Researcher: How does an antibody grip a largely helical surface where lysine, arginine and asparagine sit beside proline, leucine and aromatic rings? That is the problem at this site on a DUF771 domain-containing protein from Lactobacillaceae.

The target is: MQELKIPNSNITVHFEKQVQLISTETIQQLENQSLLGRTWKVHDVAQRLNKGDNWVRKYILNNPRYLADFNQMEAEGTVWKPHGTSPWLFKATAFAQWLEDHMSEFQLNGNQK

The starting Fv is: VH: QVQLVQSGAEVKKPGASVKVSCKASGYTFTSSFMHWVRQAPGQGLEWIGYININFGDPYYNQKFKNRVTMTRDTSTSTAYMELSRLRSEDTAVYYCARDDGSGEDSLIIIDIWGQGTTLTVSS VL: DIQMTQSPSSLSASVGDRVTITCKASQSLDDTGESYLNWYQQKPGKAPKLLIYAASNLQSGVPSRFSGSGSGTDFTLTISPVQAEDFATYYCQQDLSLPYTFGAGTKLELK

Predicted structure:
Amino acid sequence: MQELKIPNSNITVHFEKQVQLISTETIQQLENQSLLGRTWKVHDVAQRLNKGDNWVRKYILNNPRYLADFNQMEAEGTVWKPHGTSPWLFKATAFAQWLEDHMSEFQLNGNQK
Amino acid sequence: QVQLVQSGAEVKKPGASVKVSCKASGYTFTSSFMHWVRQAPGQGLEWIGYININFGDPYYNQKFKNRVTMTRDTSTSTAYMELSRLRSEDTAVYYCARDDGSGEDSLIIIDIWGQGTTLTVSS
Amino acid sequence: DIQMTQSPSSLSASVGDRVTITCKASQSLDDTGESYLNWYQQKPGKAPKLLIYAASNLQSGVPSRFSGSGSGTDFTLTISPVQAEDFATYYCQQDLSLPYTFGAGTKLELK
Repeated sequence: MQELKIPNSNITVHFEKQVQLISTETIQQLENQSLLGRTWKVHDVAQRLNKGDNWVRKYILNNPRYLADFNQMEAEGTVWKPHGTSPWLFKATAFAQWLEDHMSEFQLNGNQK
Repeated sequence: QVQLVQSGAEVKKPGASVKVSCKASGYTFTSSFMHWVRQAPGQGLEWIGYININFGDPYYNQKFKNRVTMTRDTSTSTAYMELSRLRSEDTAVYYCARDDGSGEDSLIIIDIWGQGTTLTVSS
Repeated sequence: DIQMTQSPSSLSASVGDRVTITCKASQSLDDTGESYLNWYQQKPGKAPKLLIYAASNLQSGVPSRFSGSGSGTDFTLTISPVQAEDFATYYCQQDLSLPYTFGAGTKLELK
């Protein structure tokens, strides 16, 4: 149980679980830092977009529009295409930025699941 | 009813070009991809490439990269494949095939095929 | 490129038989719990028809006597019992990695 006393009052607020008061800016910084040093799989990309894994494969990863970008990112060591038993892998910080830059093109509200 | 109707048979000489059309109906053309596949007489299927209909961006199998062009006309719901510098080995049936992301979790890639266009390349 | 090897190249069967066709990929077709392998049927003079997608999923309108199985590099199409209309050529195809590639085909003939 955690308590917060409101200054200059007789009011004490009780929380049944531990809570922290953090600024919106701090929340954003923590969310951005959650990507640092992290590799993503296709499922992570799909969850970020609120889409299915195969939607991501069809409309992003195997989309001719973006293949040159992924070839460049592979050369830079930020995307790894499947080979042998290795799946698609992505450097989370770099790929999250790429997603943000292209999100308007993905037709997220089209006829796909 | 989903339908792909291709242009008629072609006879060409080596060195010429051919442009095959594929008219789509019964679905949202612009939200799809169109694949092109060929089959030489008595042989198997060979994937040529595909085009993103919405943006018009193609991908070509490297075997054909400098000889194939894929385009579309969204106003007539028609996809095109042009093959240049024809050789006798290009004699085949050419198919267009739809990829509209149908099925569970968009797993289906190619579900509906055109009737095929026969190309004969001979002297 | 991923090479797809089908076997046998042809086989003969009678109506009522159980038939098994195999497909081997030069590298794994698995990603995130799915196997990106499709099966098509083609009759002479006709366009191919999708039977099985993602290794084991039956396309709408395809009879349940067709089934697909396998993962990784090894895949199987099974027809049981074979019917008269099943005599055709069968192709596997991978859609994991560009360029997409087909097997050479397996011709199923009436014995």

Modeller: It has to satisfy polar groups while covering nonpolar ones. The structures here are computed, so every effect on binding is a prediction, not a measurement. Numbering is sequential along each chain.

Researcher: What does heavy P58A+L107S do?

Modeller: The modelled interface improves greatly, and this variant becomes the baseline. In CDR-H2, alanine only grazes target Pro64, as proline does. In CDR-H3, serine gives up most of leucine's packing on target Asn54, while heavy Gly103 and Asp105 gain hydrogen bonds to target Tyr59 and Trp55. The loop may settle better, but neither substitution can be credited alone.

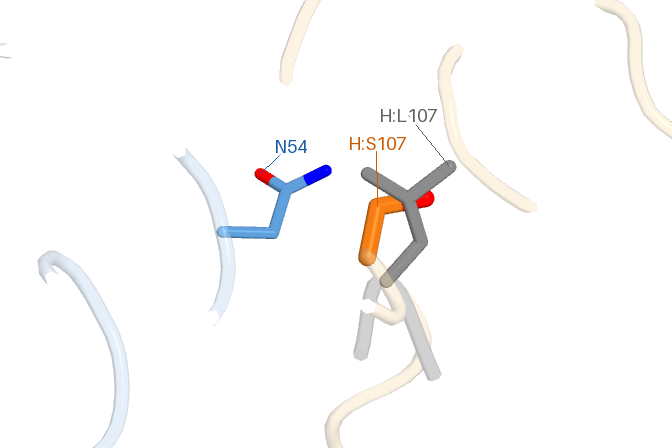
Heavy L107S beside target Asn54, with the old side chain gray, the new one orange and the target blue. Dashes in these pictures mark polar contacts in a single prediction; some don't hold up in repeat predictions, and the text doesn't count them.

Researcher: And heavy F55W+D57N?

Modeller: It is far inferior by the score. In the baseline, heavy Phe55 lies against target Arg65 and Glu105, and heavy Asp57 forms a salt bridge with that arginine. The variant has no reliable pose, so harm from the larger ring or lost charge is only an inference.

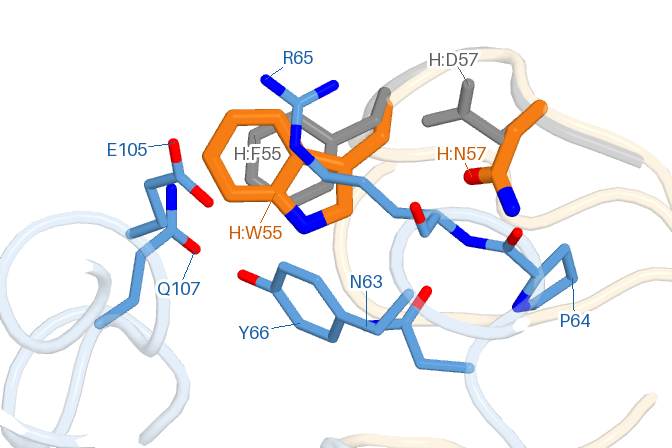
Heavy F55W+D57N laid onto the earlier design's pose, near target Pro64, Arg65 and Glu105.

Researcher: How does heavy D105H fare?

Modeller: The modelled interface deteriorates sharply. Aspartate packs against target Gly52 and Asn54 and hydrogen-bonds to the backbone of Asn54 and Trp55. Histidine manages just a bond from its own backbone to Asn54. A compact carboxylate probably suits those backbone groups better than a ring.

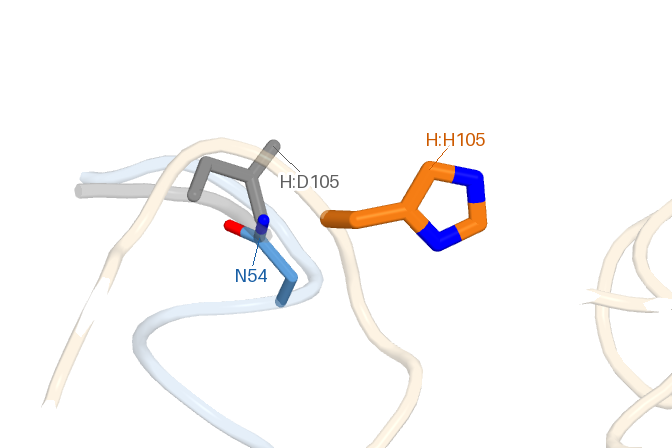
Heavy D105H at target Asn54, with the old binder laid onto the new pose.

Researcher: What about heavy N54F, in CDR-H2?

Modeller: This variant is superior by the score and is carried forward. Asparagine hardly reaches target Gln107, whereas phenylalanine rests on target Leu108, Asn109 and Gln112. Heavy Asn52 and Phe55 also gain contact with Asn109. The ring plausibly covers a surface that the small amide leaves open.

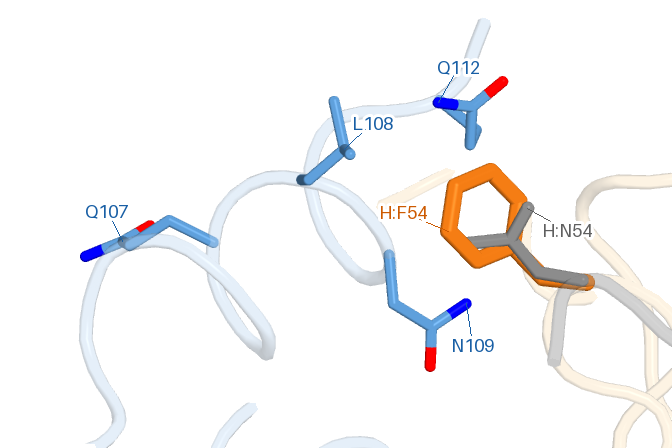
Heavy N54F among target Gln107, Leu108, Asn109 and Gln112.

Researcher: What comes of light D31W+Y36E?

Modeller: A large deterioration of the modelled interface. In CDR-L1, tryptophan reaches target Val42, Arg57 and Trp88 but forfeits aspartate's hydrogen bond to the Trp88 backbone. Glutamate trades tyrosine's hydrogen bond to target Asn54 for a salt bridge with Arg57. The loop also lets go of target Gly84, so the new contacts may come at the cost of its overall fit.

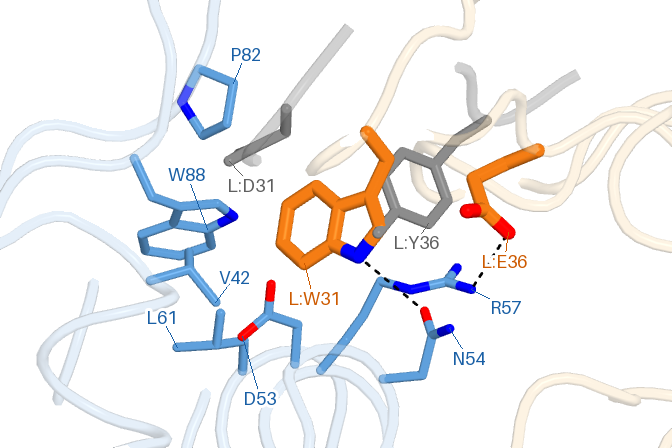
Light D31W+Y36E with target Val42, Asn54, Arg57 and Trp88.

Researcher: And heavy G101L with light D95S?

Modeller: The pair is inferior by the score. Leucine keeps glycine's backbone hydrogen bond to target Tyr59 and packs against it and Lys58, but heavy Phe33 loses both those partners. Leucine may simply compete for an occupied surface. In CDR-L3, serine drops aspartate's marginal contact with target Asn62.

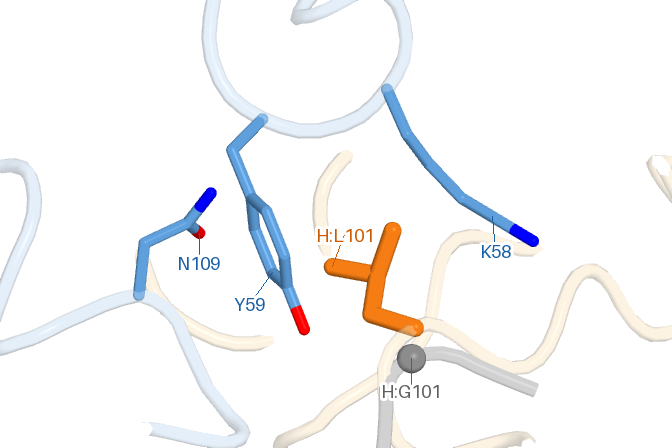
Heavy G101L near target Lys58, Tyr59 and Asn109.

Researcher: What happens with heavy F33S+Y59H?

Modeller: The modelled interface deteriorates severely. In the baseline, heavy Phe33 of CDR-H1 covers target Lys58, Tyr59 and Pro64, while heavy Tyr59 covers target Pro64 and Leu67. Smaller, more polar replacements would presumably thin that packing, though the variant cannot be placed with confidence.

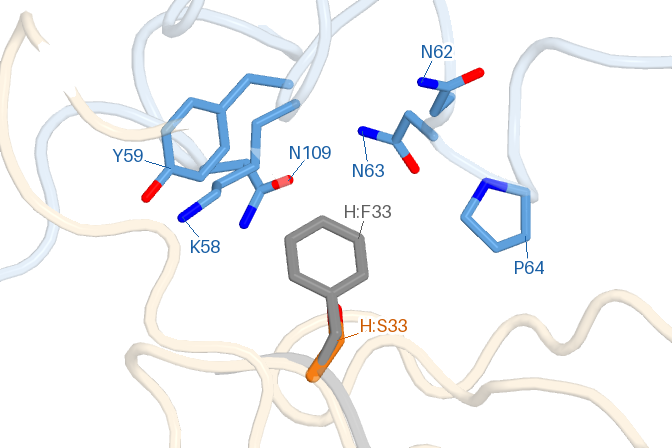
Heavy F33S laid onto the earlier design's pose, near target Lys58, Tyr59 and Pro64.

Researcher: How about light L98I?

Modeller: By the score, it is far inferior. This CDR-L3 leucine sits against target Leu67, and the isoleucine variant has no dependable pose. Branching nearer the backbone might spoil the fit, but no contacts are available to explain so large an effect.

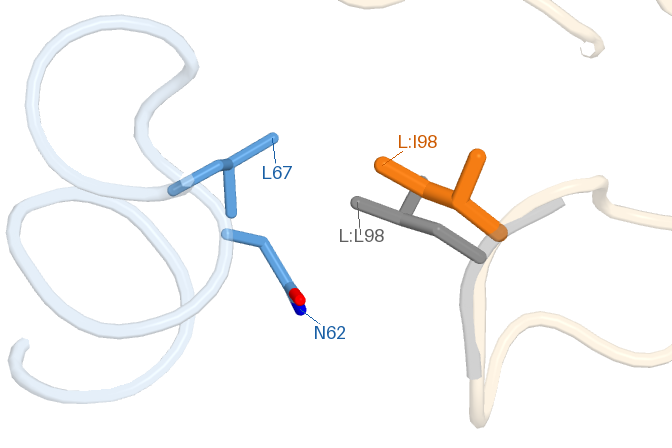
Light L98I laid onto the earlier design's pose, beside target Asn62 and Leu67.

Researcher: And heavy Y50T?

Modeller: The modelled interface deteriorates greatly. This CDR-H2 tyrosine hydrogen-bonds to the backbone of target Asn62 and packs against Pro64. Threonine loses the bond and scarcely meets the proline. It has a hydroxyl too, but apparently lacks the reach.

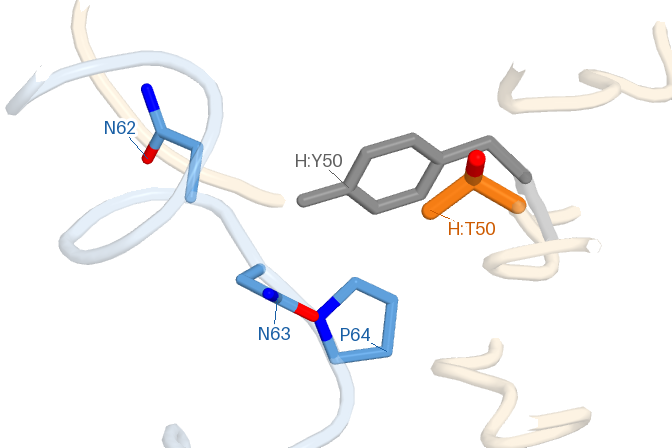
Heavy Y50T beside target Asn62, Asn63 and Pro64.

Researcher: What about heavy Y50I with light D31W?

Modeller: That variant is inferior by the score. Isoleucine retains packing on target Pro64 but cannot supply tyrosine's hydrogen bond. Tryptophan lies against target Val42, Arg57 and Leu61, replacing aspartate's contacts with Pro87 and Trp88. Each substitution removes a bond to the target backbone, which the added packing seemingly fails to repay.

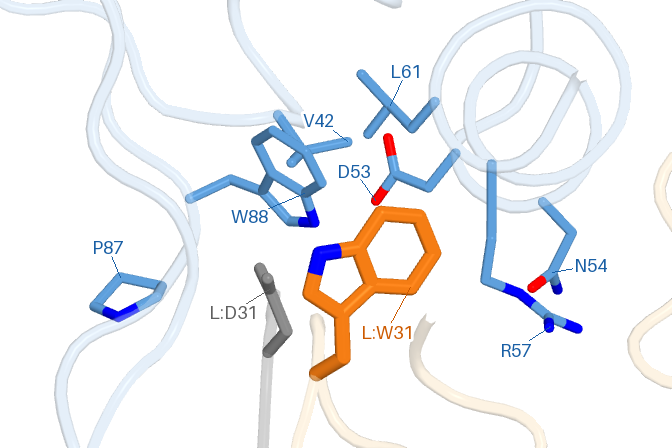
Light D31W with target Val42, Arg57, Leu61, Pro87 and Trp88.

Researcher: And heavy S107Y with light L96A?

Modeller: The modelled interface improves, and both join the baseline. Where serine only brushes target Asn54, tyrosine packs against it and makes a backbone hydrogen bond to target Lys58. Heavy Ser106 and Ile108 gain packing, although heavy Gly103 and Asp105 lose hydrogen bonds. Alanine gives up most of leucine's contact with target Pro82. A better-seated CDR-H3 is plausible, but the two effects cannot be separated.

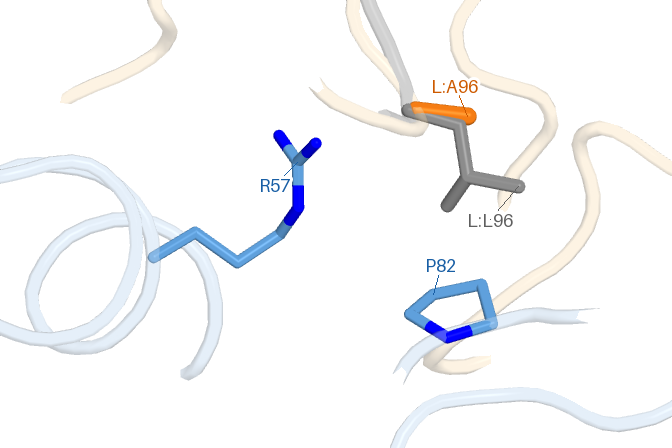
Light L96A near target Arg57 and Pro82.

Researcher: How does heavy F54G with light L98A compare?

Modeller: It is inferior by a wide margin in the score, with no trustworthy pose. Glycine removes the ring covering target Leu108, Asn109 and Gln112, and alanine shortens the side chain meeting target Leu67. Lost packing at either place could be responsible.

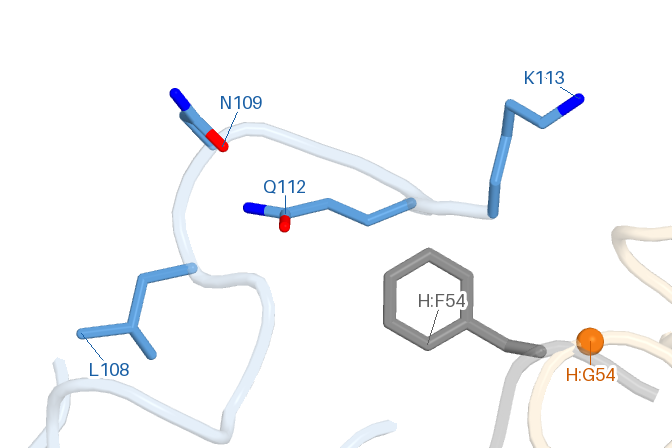
Heavy F54G with target Leu108, Asn109, Gln112 and Lys113.

Researcher: What does heavy A58I do?

Modeller: The modelled interface deteriorates steeply. Both residues merely skim target Pro64, so the local contacts do not explain it. Light Gln27 and Thr32 lose packing on target His83 and Val42, which may reflect a wider shift.

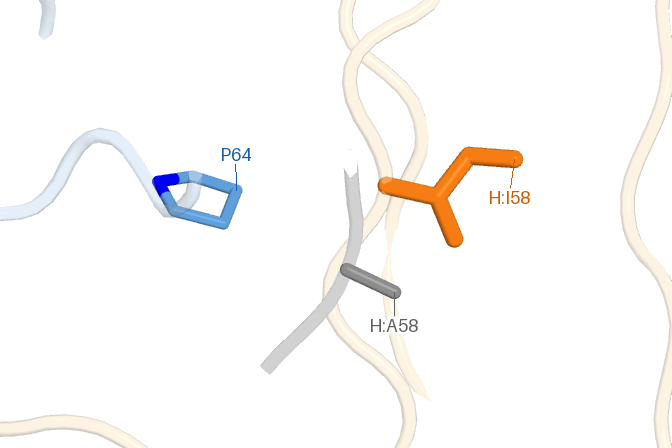
Heavy A58I beside target Pro64.

Researcher: And heavy F54H with light T32M?

Modeller: The score puts it as inferior. Histidine keeps phenylalanine's contact with target Leu108 but not with Asn109 or Gln112. Methionine adds target Arg57 to threonine's partners, Val42 and Asp53, while light Asp31 loses its bond to target Trp88. Either loss could outweigh the gain.

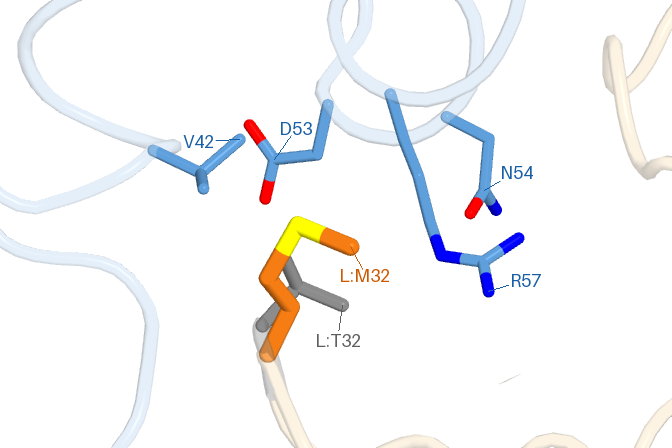
Light T32M near target Val42, Asp53 and Arg57.

Researcher: What about heavy F54S?

Modeller: The modelled interface deteriorates. Serine hydrogen-bonds to target Gln112 but loses the ring's packing, and heavy Phe33 and Asn52 slip off target Pro64. Broad coverage seems to matter more here than a polar bond.

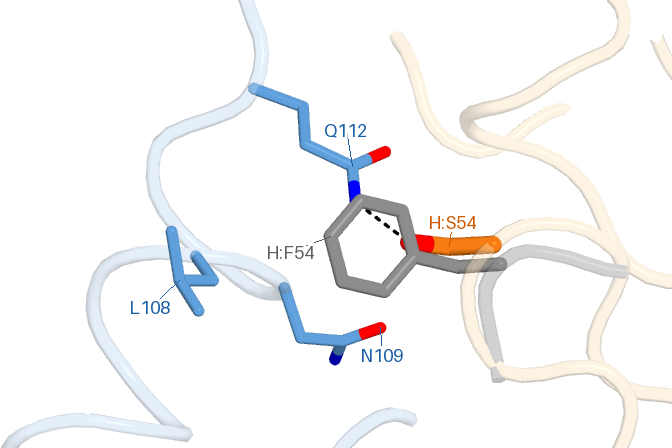
Heavy F54S with target Leu108, Asn109 and Gln112.

Researcher: How does heavy S106G+Y107I fare?

Modeller: It is inferior to the baseline by the score. Glycine loses serine's packing on target Asn54 and Trp55. Isoleucine still meets Asn54, but the backbone bond to target Lys58 passes from heavy position 107 to 106. Less packing and a more flexible loop may both contribute.

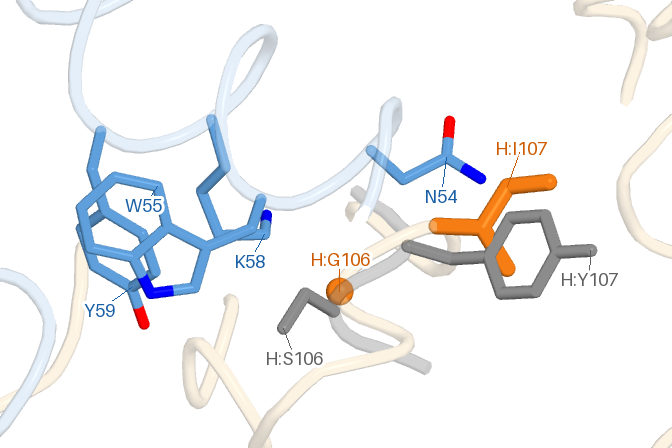
Heavy S106G+Y107I beside target Asn54, Trp55, Lys58 and Tyr59.

Researcher: Which design is best overall?

Modeller: The one with heavy N54F+P58A+L107Y and light L96A. It is far superior to the start by the score, and its interface is confidently predicted.

Its sequence is: VH: QVQLVQSGAEVKKPGASVKVSCKASGYTFTSSFMHWVRQAPGQGLEWIGYINIFFGDAYYNQKFKNRVTMTRDTSTSTAYMELSRLRSEDTAVYYCARDDGSGEDSYIIIDIWGQGTTLTVSS VL: DIQMTQSPSSLSASVGDRVTITCKASQSLDDTGESYLNWYQQKPGKAPKLLIYAASNLQSGVPSRFSGSGSGTDFTLTISPVQAEDFATYYCQQDASLPYTFGAGTKLELK

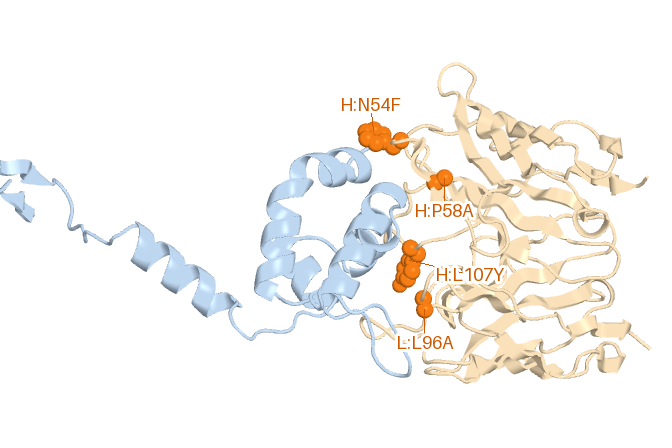
The whole final complex, with the target pale blue, the binder pale orange and side chains that differ from the start as orange spheres.

Researcher: What does this target want from a binder?

Modeller: The predictions favor aromatic coverage around target Pro64, from heavy Phe33, Tyr50 and Tyr59, with Tyr50 also bonding to the target backbone. They favor phenylalanine at heavy 54 over target Leu108, Asn109 and Gln112, and leucine at light 98 against target Leu67. Aspartate is preferred to histidine at heavy 105, and alanine to isoleucine at heavy 58.

Paired substitutions give less certain support to heavy Phe55 and Asp57 at target Arg65, heavy Ser106 and Tyr107 at target Asn54, and light Asp31 at the backbone of target Trp88. The predictions argue against shrinking the aromatic contacts, trading bonds to the target backbone for bulk, or assuming that leucine and isoleucine are interchangeable.